# Tuning a nanobody against a bacterial DNA-binding protein

The target is a bacterial DNA-binding protein, or possibly one domain of it.

Target sequence: MSKYNVLMIAETEELSLEEWERLRKELLEVRQVAQILNYSVSHIYRLIDEGRLLAFKRGGRWFISRSGLEEYLRHHVEKSA

Starting nanobody: QVQLQESGGGLVQAGGSLRLSCAASGSTLNINSGGWYRQAPGKQRELVAAILPSGGIPYANSVKGRFTISRDNAANTVYLQMNSLKPEDTAVYYCNVLILSLTLDLYSYWGQGTQVTVSS

Modelled complex:
């Protein structure tokens, strides 16, 4: 099983309004996600490595899918309750 | 509630410059993404420039090389530096910011709009 669910984010060259709005709503920084989950940045990278958190890599940096984070929380929070 | 304060618009001659600012207040939440849109009379609102969390900066082709978007995260402010202005840039310019809450709700806020008029 792949350890990463990675989508290449091309350099934005020309975007329709719909494409731009989708990207603006989908991308999160790792530090932002760490704050939301109350985890360390290292823990976030481990979740990415384990394939548990959908992420994108661009320019040597990781970015988290907002929809992937929602999916993670849905399963993780429900199991913890 | 979050409020946006837009400023920097006005009347300028072709070839001139303006700097638009959009400051978010009323919340300590960080701007997830900032963008500038414009709408000329009789036309649909169009994207001018945006800052993505990844640092990607899409620009409309018509403004590439002339406009620069930037942000100051400490001030919760997004800027649009507009150089080499043309009459075709005349429009009402709107700031849009996306703020992500700790519960993953994504809130979209729009400024009231600021008029930019470029005379020939």
């Amino acid at each position: 099983m792949s350890k990463y669910n990675v989508l290449m984010i091309a350099e934005t060259e020309e975007l329709s309004l719909e494409e731009w709005e989708r990207l603006r709503k989908e991308l999160l920084e790792v530090r932002q996600v760490a704050q939301i989950l109350n985890y360390s940045v290292s823990h976030i990278y481990r979740l990415i490595d384990e394939g548990r958190l959908l992420a994108f890599k661009r320019g040597g940096r990781w970015f988290i899918s907002r929809s992937g984070l929602e999916e993670y929380l849905r399963h993780h929070v429900e199991k913890s309750a | 509630q979050v409020q946006l304060q837009e400023s920097g618009g006005g009347l300028v001659q072709a070839g001139g410059s303006l700097r638009l600012s959009c400051a978010a207040s009323g919340s300590t939440l960080n701007i997830n993404s900032g963008g500038w849109y414009r709408q000329a009379p009789g036309k649909q609102r169009e994207l001018v420039a945006a800052i993505l969390p990844s640092g990607g900066i899409p620009y409309a082709n018509s403004v590439k090389g002339r406009f620069t978007i930037s942000r100051d995260n400490a001030a919760n402010t997004v800027y649009l530096q507009m150089n080499s202005l043309k009459p075709e840039d005349t429009a009402v310019y709107y700031c849009n910011v996306l703020i992500l809450s700790l519960t993953l709700d994504l809130y979209s806020y729009w400024g009231q709009g600021t008029q930019v008029t470029v005379s020939s």

The site spans target helices (including W20, R24, Q32, I36, R66 and L69), strands (R58, F63) and loops (E13, L15, K25, L27, L28). Numbering runs sequentially along each chain, without an antibody scheme. All structures and binding effects here are computed predictions, not measurements.

Every swap is in the binder. Each variant is compared with the parent, the best design so far.

## G56S and L106I

What do these swaps in CDR2 and CDR3 do? Predicted binding is weaker. Binder L106 lies against target K25 in the parent, while G56 has no stable partner. The variant cannot be placed reliably, so contacts offer no explanation.

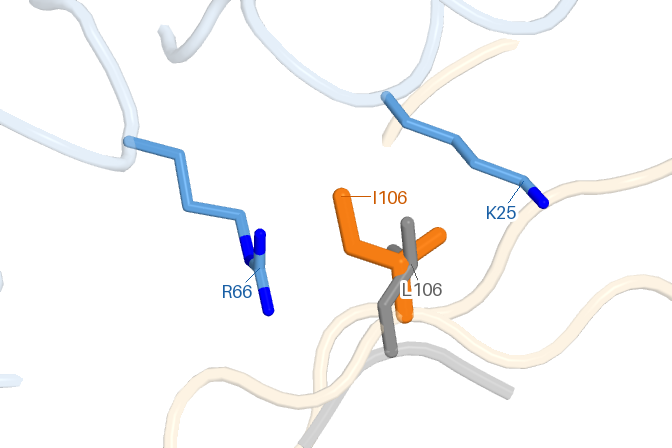
L106I near target K25 and R66, with the old side chain gray, the new orange and target residues blue. In every panel, a dashed line is a polar contact in that particular model; the text goes by what most predictions agree on, which may be fewer bonds.

## P53L, G56K and L100E

How does the binder fare with two new charges and a leucine? The modelled interface deteriorates sharply. The parent's P53 and L100 cover target L27 and L28. Glutamate may suit that greasy surface poorly, but no trustworthy pose emerges.

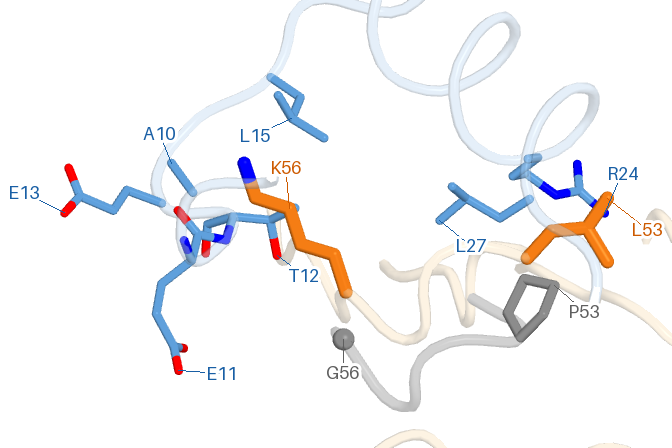
P53L and G56K overlaid on the parent's pose, near target E13, L15 and L27.

## I57T and L104V

What comes of two smaller side chains? The modelled interface improves, and this becomes the parent. In CDR3, L104 touches target I36, L69, E70 and L73; valine keeps L69 and adds a backbone hydrogen bond to R66. CDR2 position 57 has no persistent contact either way. Neither swap can claim the gain alone.

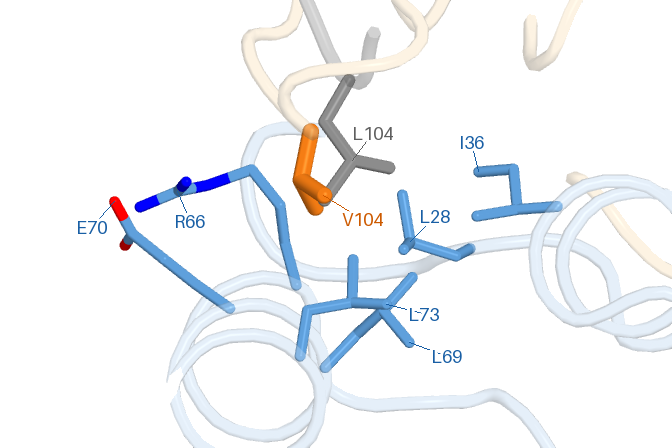
L104V near target I36, R66, L69 and L73.

## I31S, N32F and I51L

How do these CDR1 and CDR2 swaps play out? Predicted binding is much weaker, and the pose is uncertain. In the parent, I31's backbone hydrogen-bonds to target Q32, and N32 bonds to the target backbone at L27 and E29. Phenylalanine cannot replace asparagine's polar group, a possible cause.

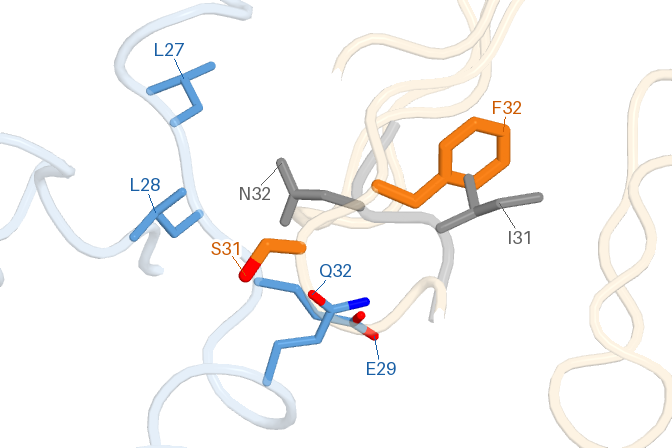
N32F and I31S overlaid on the parent's pose, near target L27, E29 and Q32.

## P53L and S108D

What follows from this CDR2 and CDR3 pair? Predicted binding is much stronger, and both swaps carry forward. S108 has no regular partner, whereas aspartate forms salt bridges with target R24 and K25, plausibly helping through complementary charge. Leucine 53 trades proline's contacts with target L27, L28 and F63 for Q32 and a backbone hydrogen bond to E29.

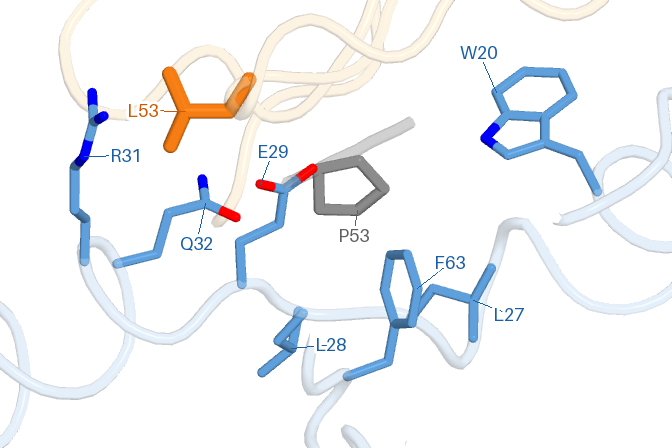
P53L near target L27, E29, Q32 and F63.

## S33N and L52D

What is the effect of asparagine in CDR1 and aspartate in CDR2? The modelled interface deteriorates greatly. Binder L52 rests on target W20 and F63, but aspartate only grazes L15 and W20. N33 keeps W20 and adds a hydrogen bond to R24's backbone, so lost hydrophobic packing is the likelier cause.

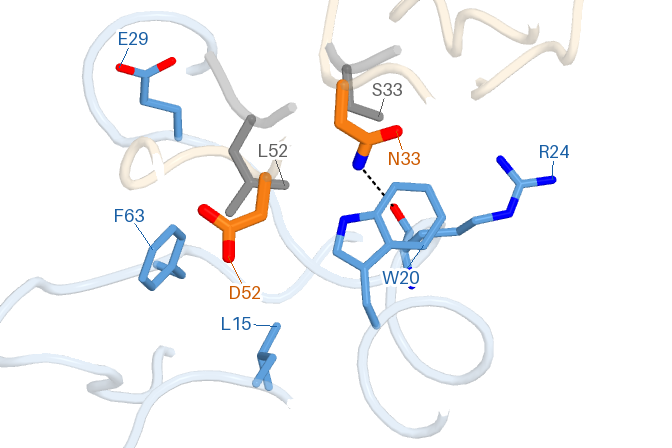
L52D and S33N near target W20, R24 and F63.

## I31L and L98E

Where does this pair leave the binder? Predicted binding is far weaker. Position 31 only brushes target Q32 either way. In CDR3, E98 gains a salt bridge with target R24 but gives up leucine's packing on K25, and binder D105 loses its bridge to R66. A new charge pair guarantees nothing.

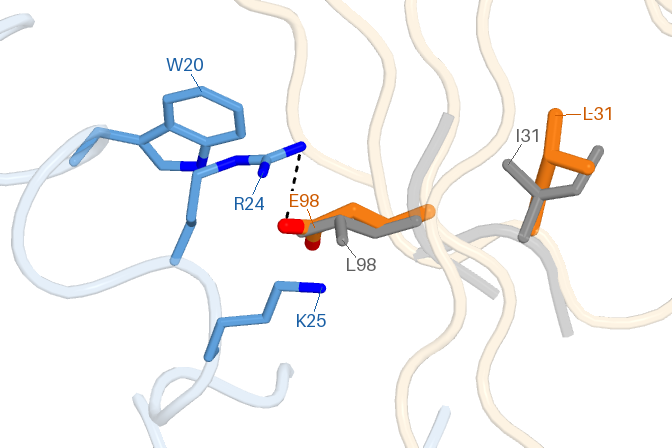
L98E and I31L, with target W20, R24 and K25.

## G34A, L53P and P58A

What happens with two alanines and proline back at 53? The modelled interface improves, giving a new parent. P53 regains target L27 and F63, position 58 moves from target L17 to L15, and A34 skims W20. Binder L29 also settles onto Q35 and I36. Better hydrophobic fit may explain the combined gain.

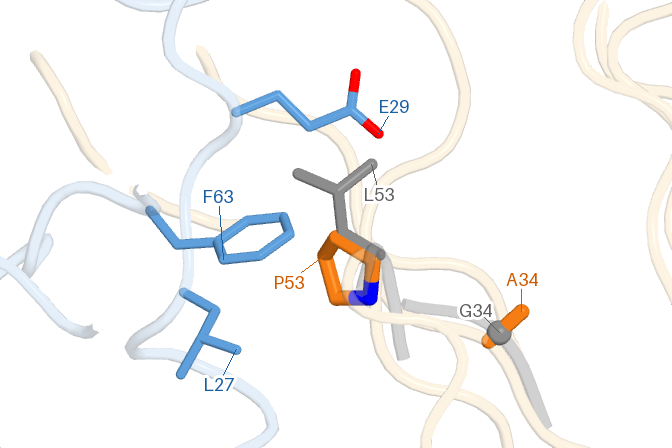
L53P and G34A, with the old binder overlaid on the new pose, near target L27, E29 and F63.

## T28V, L98I and D105R

How is a CDR3 charge reversal received alongside two subtler swaps? Predicted binding weakens. Binder D105 sits near like-charged target E70, yet arginine finds no lasting partner. I98 keeps target R24 and K25, while V28 loses a faint touch on Q35. Binder N30's lost backbone bond to Q32 may contribute.

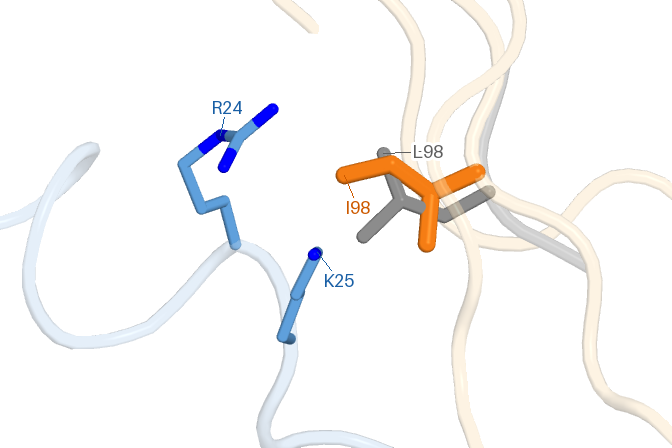
L98I near target R24 and K25.

## L29F, S54E and L98A

What results from one swap in each CDR? The modelled interface deteriorates. F29 keeps leucine's partners, target Q32, Q35 and I36. E54 stays on target F63 but loses serine's hydrogen bonding to R58, and A98 no longer reaches R24 or K25. Either loss could matter.

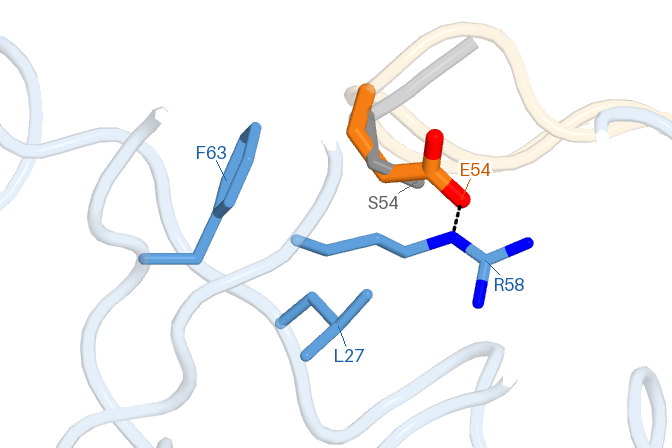
S54E near target L27, R58 and F63.

## N30Y, L100Q and V104W

What do two aromatics and a glutamine bring? Predicted binding is weaker. W104 spreads over more of the target's helices but loses the backbone bond to R66, as Y30 does with Q32. Q100 hydrogen-bonds to target Q32 but leaves L28. The new contacts apparently do not repay these losses.

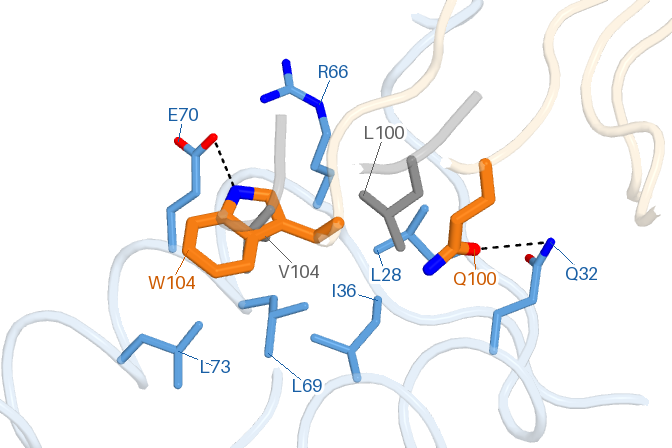
V104W and L100Q near target L28, Q32, R66 and L69.

## P53I and G56I

How does CDR2 respond to two isoleucines? The modelled interface deteriorates. I56 reaches target E14, L15 and F63, where glycine made only glancing contacts nearby, but I53 abandons L27 and F63. Binder L29 also leaves Q35 and I36, suggesting that the disturbance spreads to CDR1.

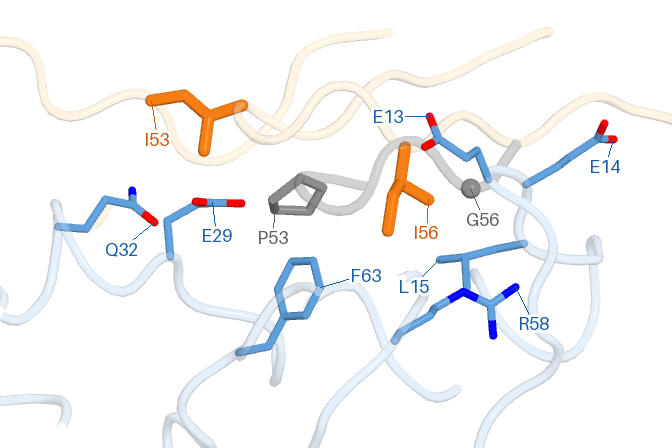
G56I and P53I near target L15, E29 and F63.

## S33N, L52N and L106V

What about two asparagines and a valine? Predicted binding becomes much weaker. The pose shifts, with N52 hydrogen-bonding to target E29 and losing leucine's contacts with L15 and L23. N33 stops packing against target R24, and V106 loses L28. Polarity at 52 is again suspect, though S33N accompanies it both times.

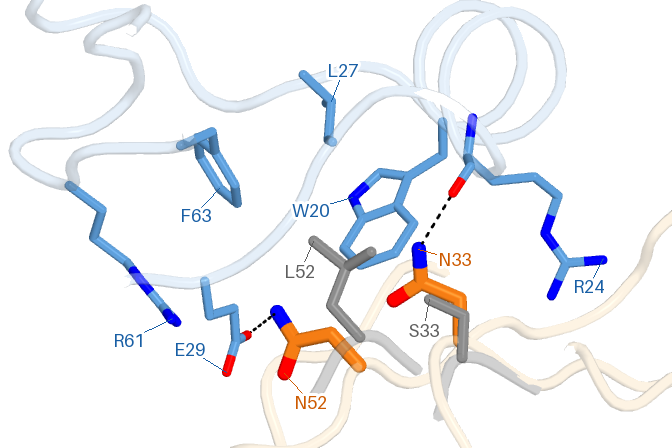
L52N and S33N, with the old binder overlaid on the new pose, near target W20, R24 and E29.

## S54T, G56A and V104G

What difference do these small residues make? Predicted binding is essentially unchanged, and the parent stays. T54 packs against target R58 instead of hydrogen-bonding, and A56 gains purchase on E13 and L15. G104 loses the bond to target R66 and only skims L69 and L73. Gains and losses may cancel.

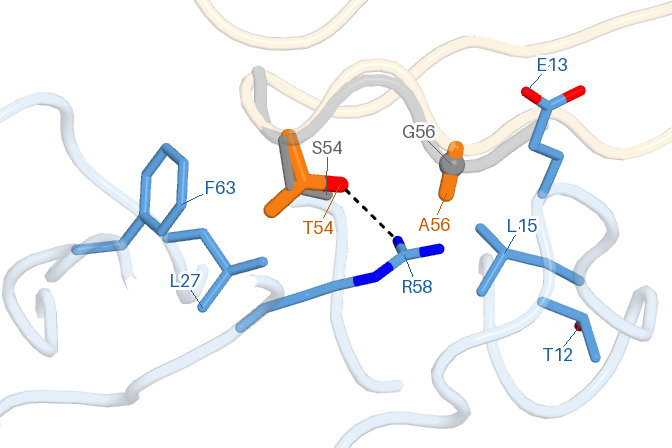
S54T and G56A near target E13, L15, R58 and F63.

## G56D and L98Q

What does this polar pair do? The modelled interface holds about level, so neither swap is kept. D56 forms a salt bridge with target R58, while binder S54 loses a hydrogen bond to it, perhaps an even exchange. Q98 retains target R24 but not K25.

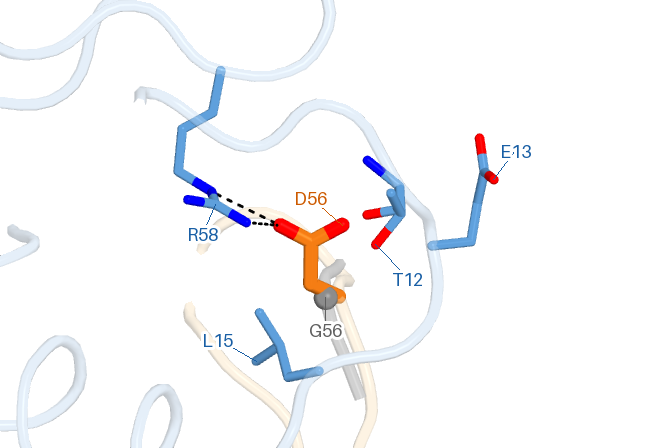
G56D near target E13, L15 and R58.

## P53Y, L98R and L100N

How does the binder take these three swaps? Predicted binding is far weaker, with no dependable pose. In the parent, these positions cover target L27, F63, R24, K25, L28 and I36. Arginine could be repelled by R24 and K25, and asparagine may suit L28 and I36 poorly.

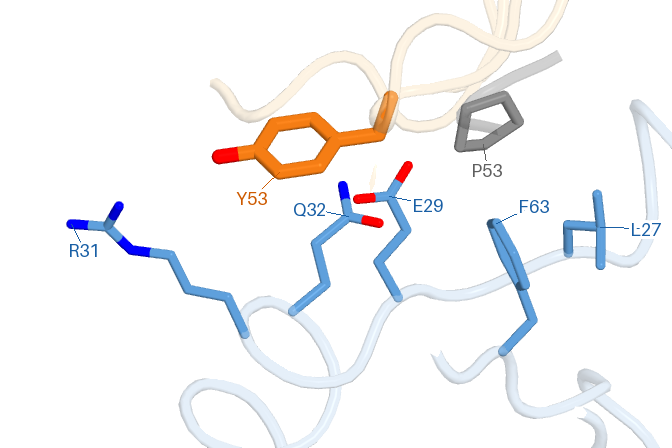
P53Y near target L27, E29 and F63.

## T28I and V104L

What happens when leucine returns to 104, with isoleucine at 28? Predicted binding stays about the same, and the parent remains. L104 exchanges target R66 and L73 for I36 and L37, keeping L69, while I28 loses a marginal contact with Q35. Position 104 seems tolerant, hinting that I57T mattered in the earlier gain.

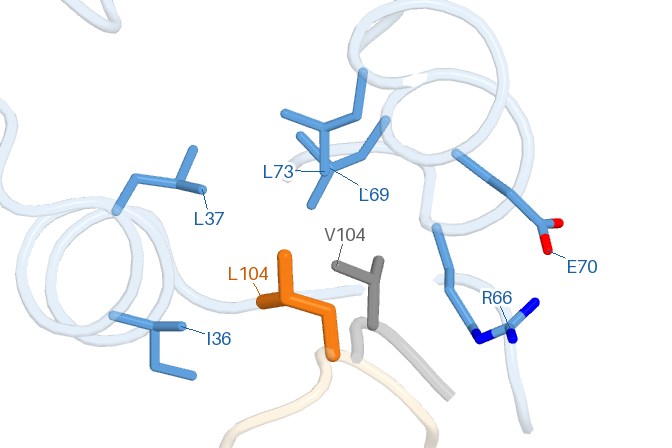
V104L near target I36, L37 and L69.

## L98I and L106W

What comes of this CDR3 pair? The modelled interface deteriorates markedly. Both positions keep their target partners: R24 and K25 for I98, and K25, L28 and R66 for W106. Binder V104 loses its backbone bond to R66, but other variants tolerate that, so contacts leave the large drop unexplained.

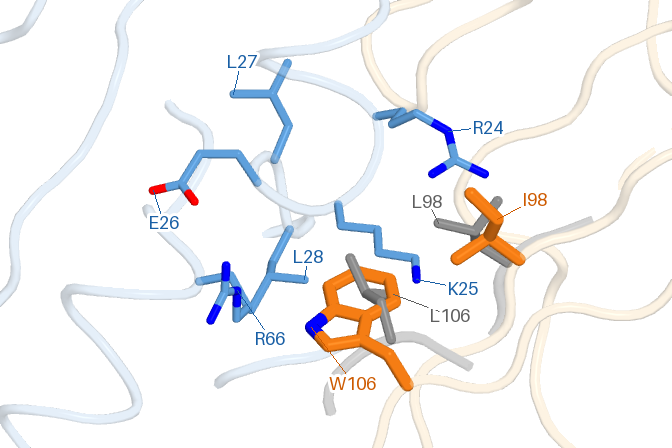
L106W and L98I near target R24, K25, L28 and R66.

## What this target wants from a binder

The best design carries G34A, I57T, P58A, L104V and S108D. Its interface is modelled with confidence, and predicted binding is much stronger than at the start.

Final sequence: QVQLQESGGGLVQAGGSLRLSCAASGSTLNINSAGWYRQAPGKQRELVAAILPSGGTAYANSVKGRFTISRDNAANTVYLQMNSLKPEDTAVYYCNVLILSLTVDLYDYWGQGTQVTVSS

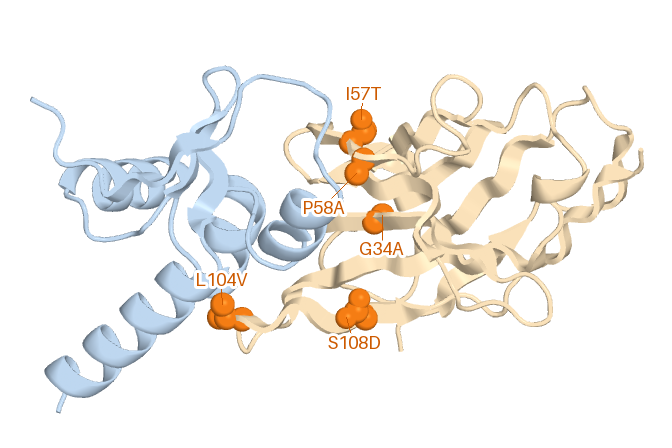
The final complex, with the target pale blue, the binder pale orange and changed side chains as orange spheres.

Because swaps come in groups, preferences at single positions are inferences. The predictions favor hydrophobic cover: binder L52 on target L15, W20 and L23, P53 on L27 and F63, L100 on L28 and I36, and L106 on K25, L28 and R66. Framework Y37 and L47 also meet target W20.

They favor an acidic side chain at binder 108, facing target R24 and K25, with leucine at 98 against the same pair. Small polar residues complete the fit: binder N32 and S33 bond to the target's backbone, S54 to its R58, and T57 pairs backbone to backbone with its E13 and L15.

Binder positions 56 and 104 have some latitude. The predictions disfavor variants with polar residues at 52 or 100, arginine at 98, or aromatics at 32, 53 or 106, and extra contacts alone do not ensure stronger predicted binding.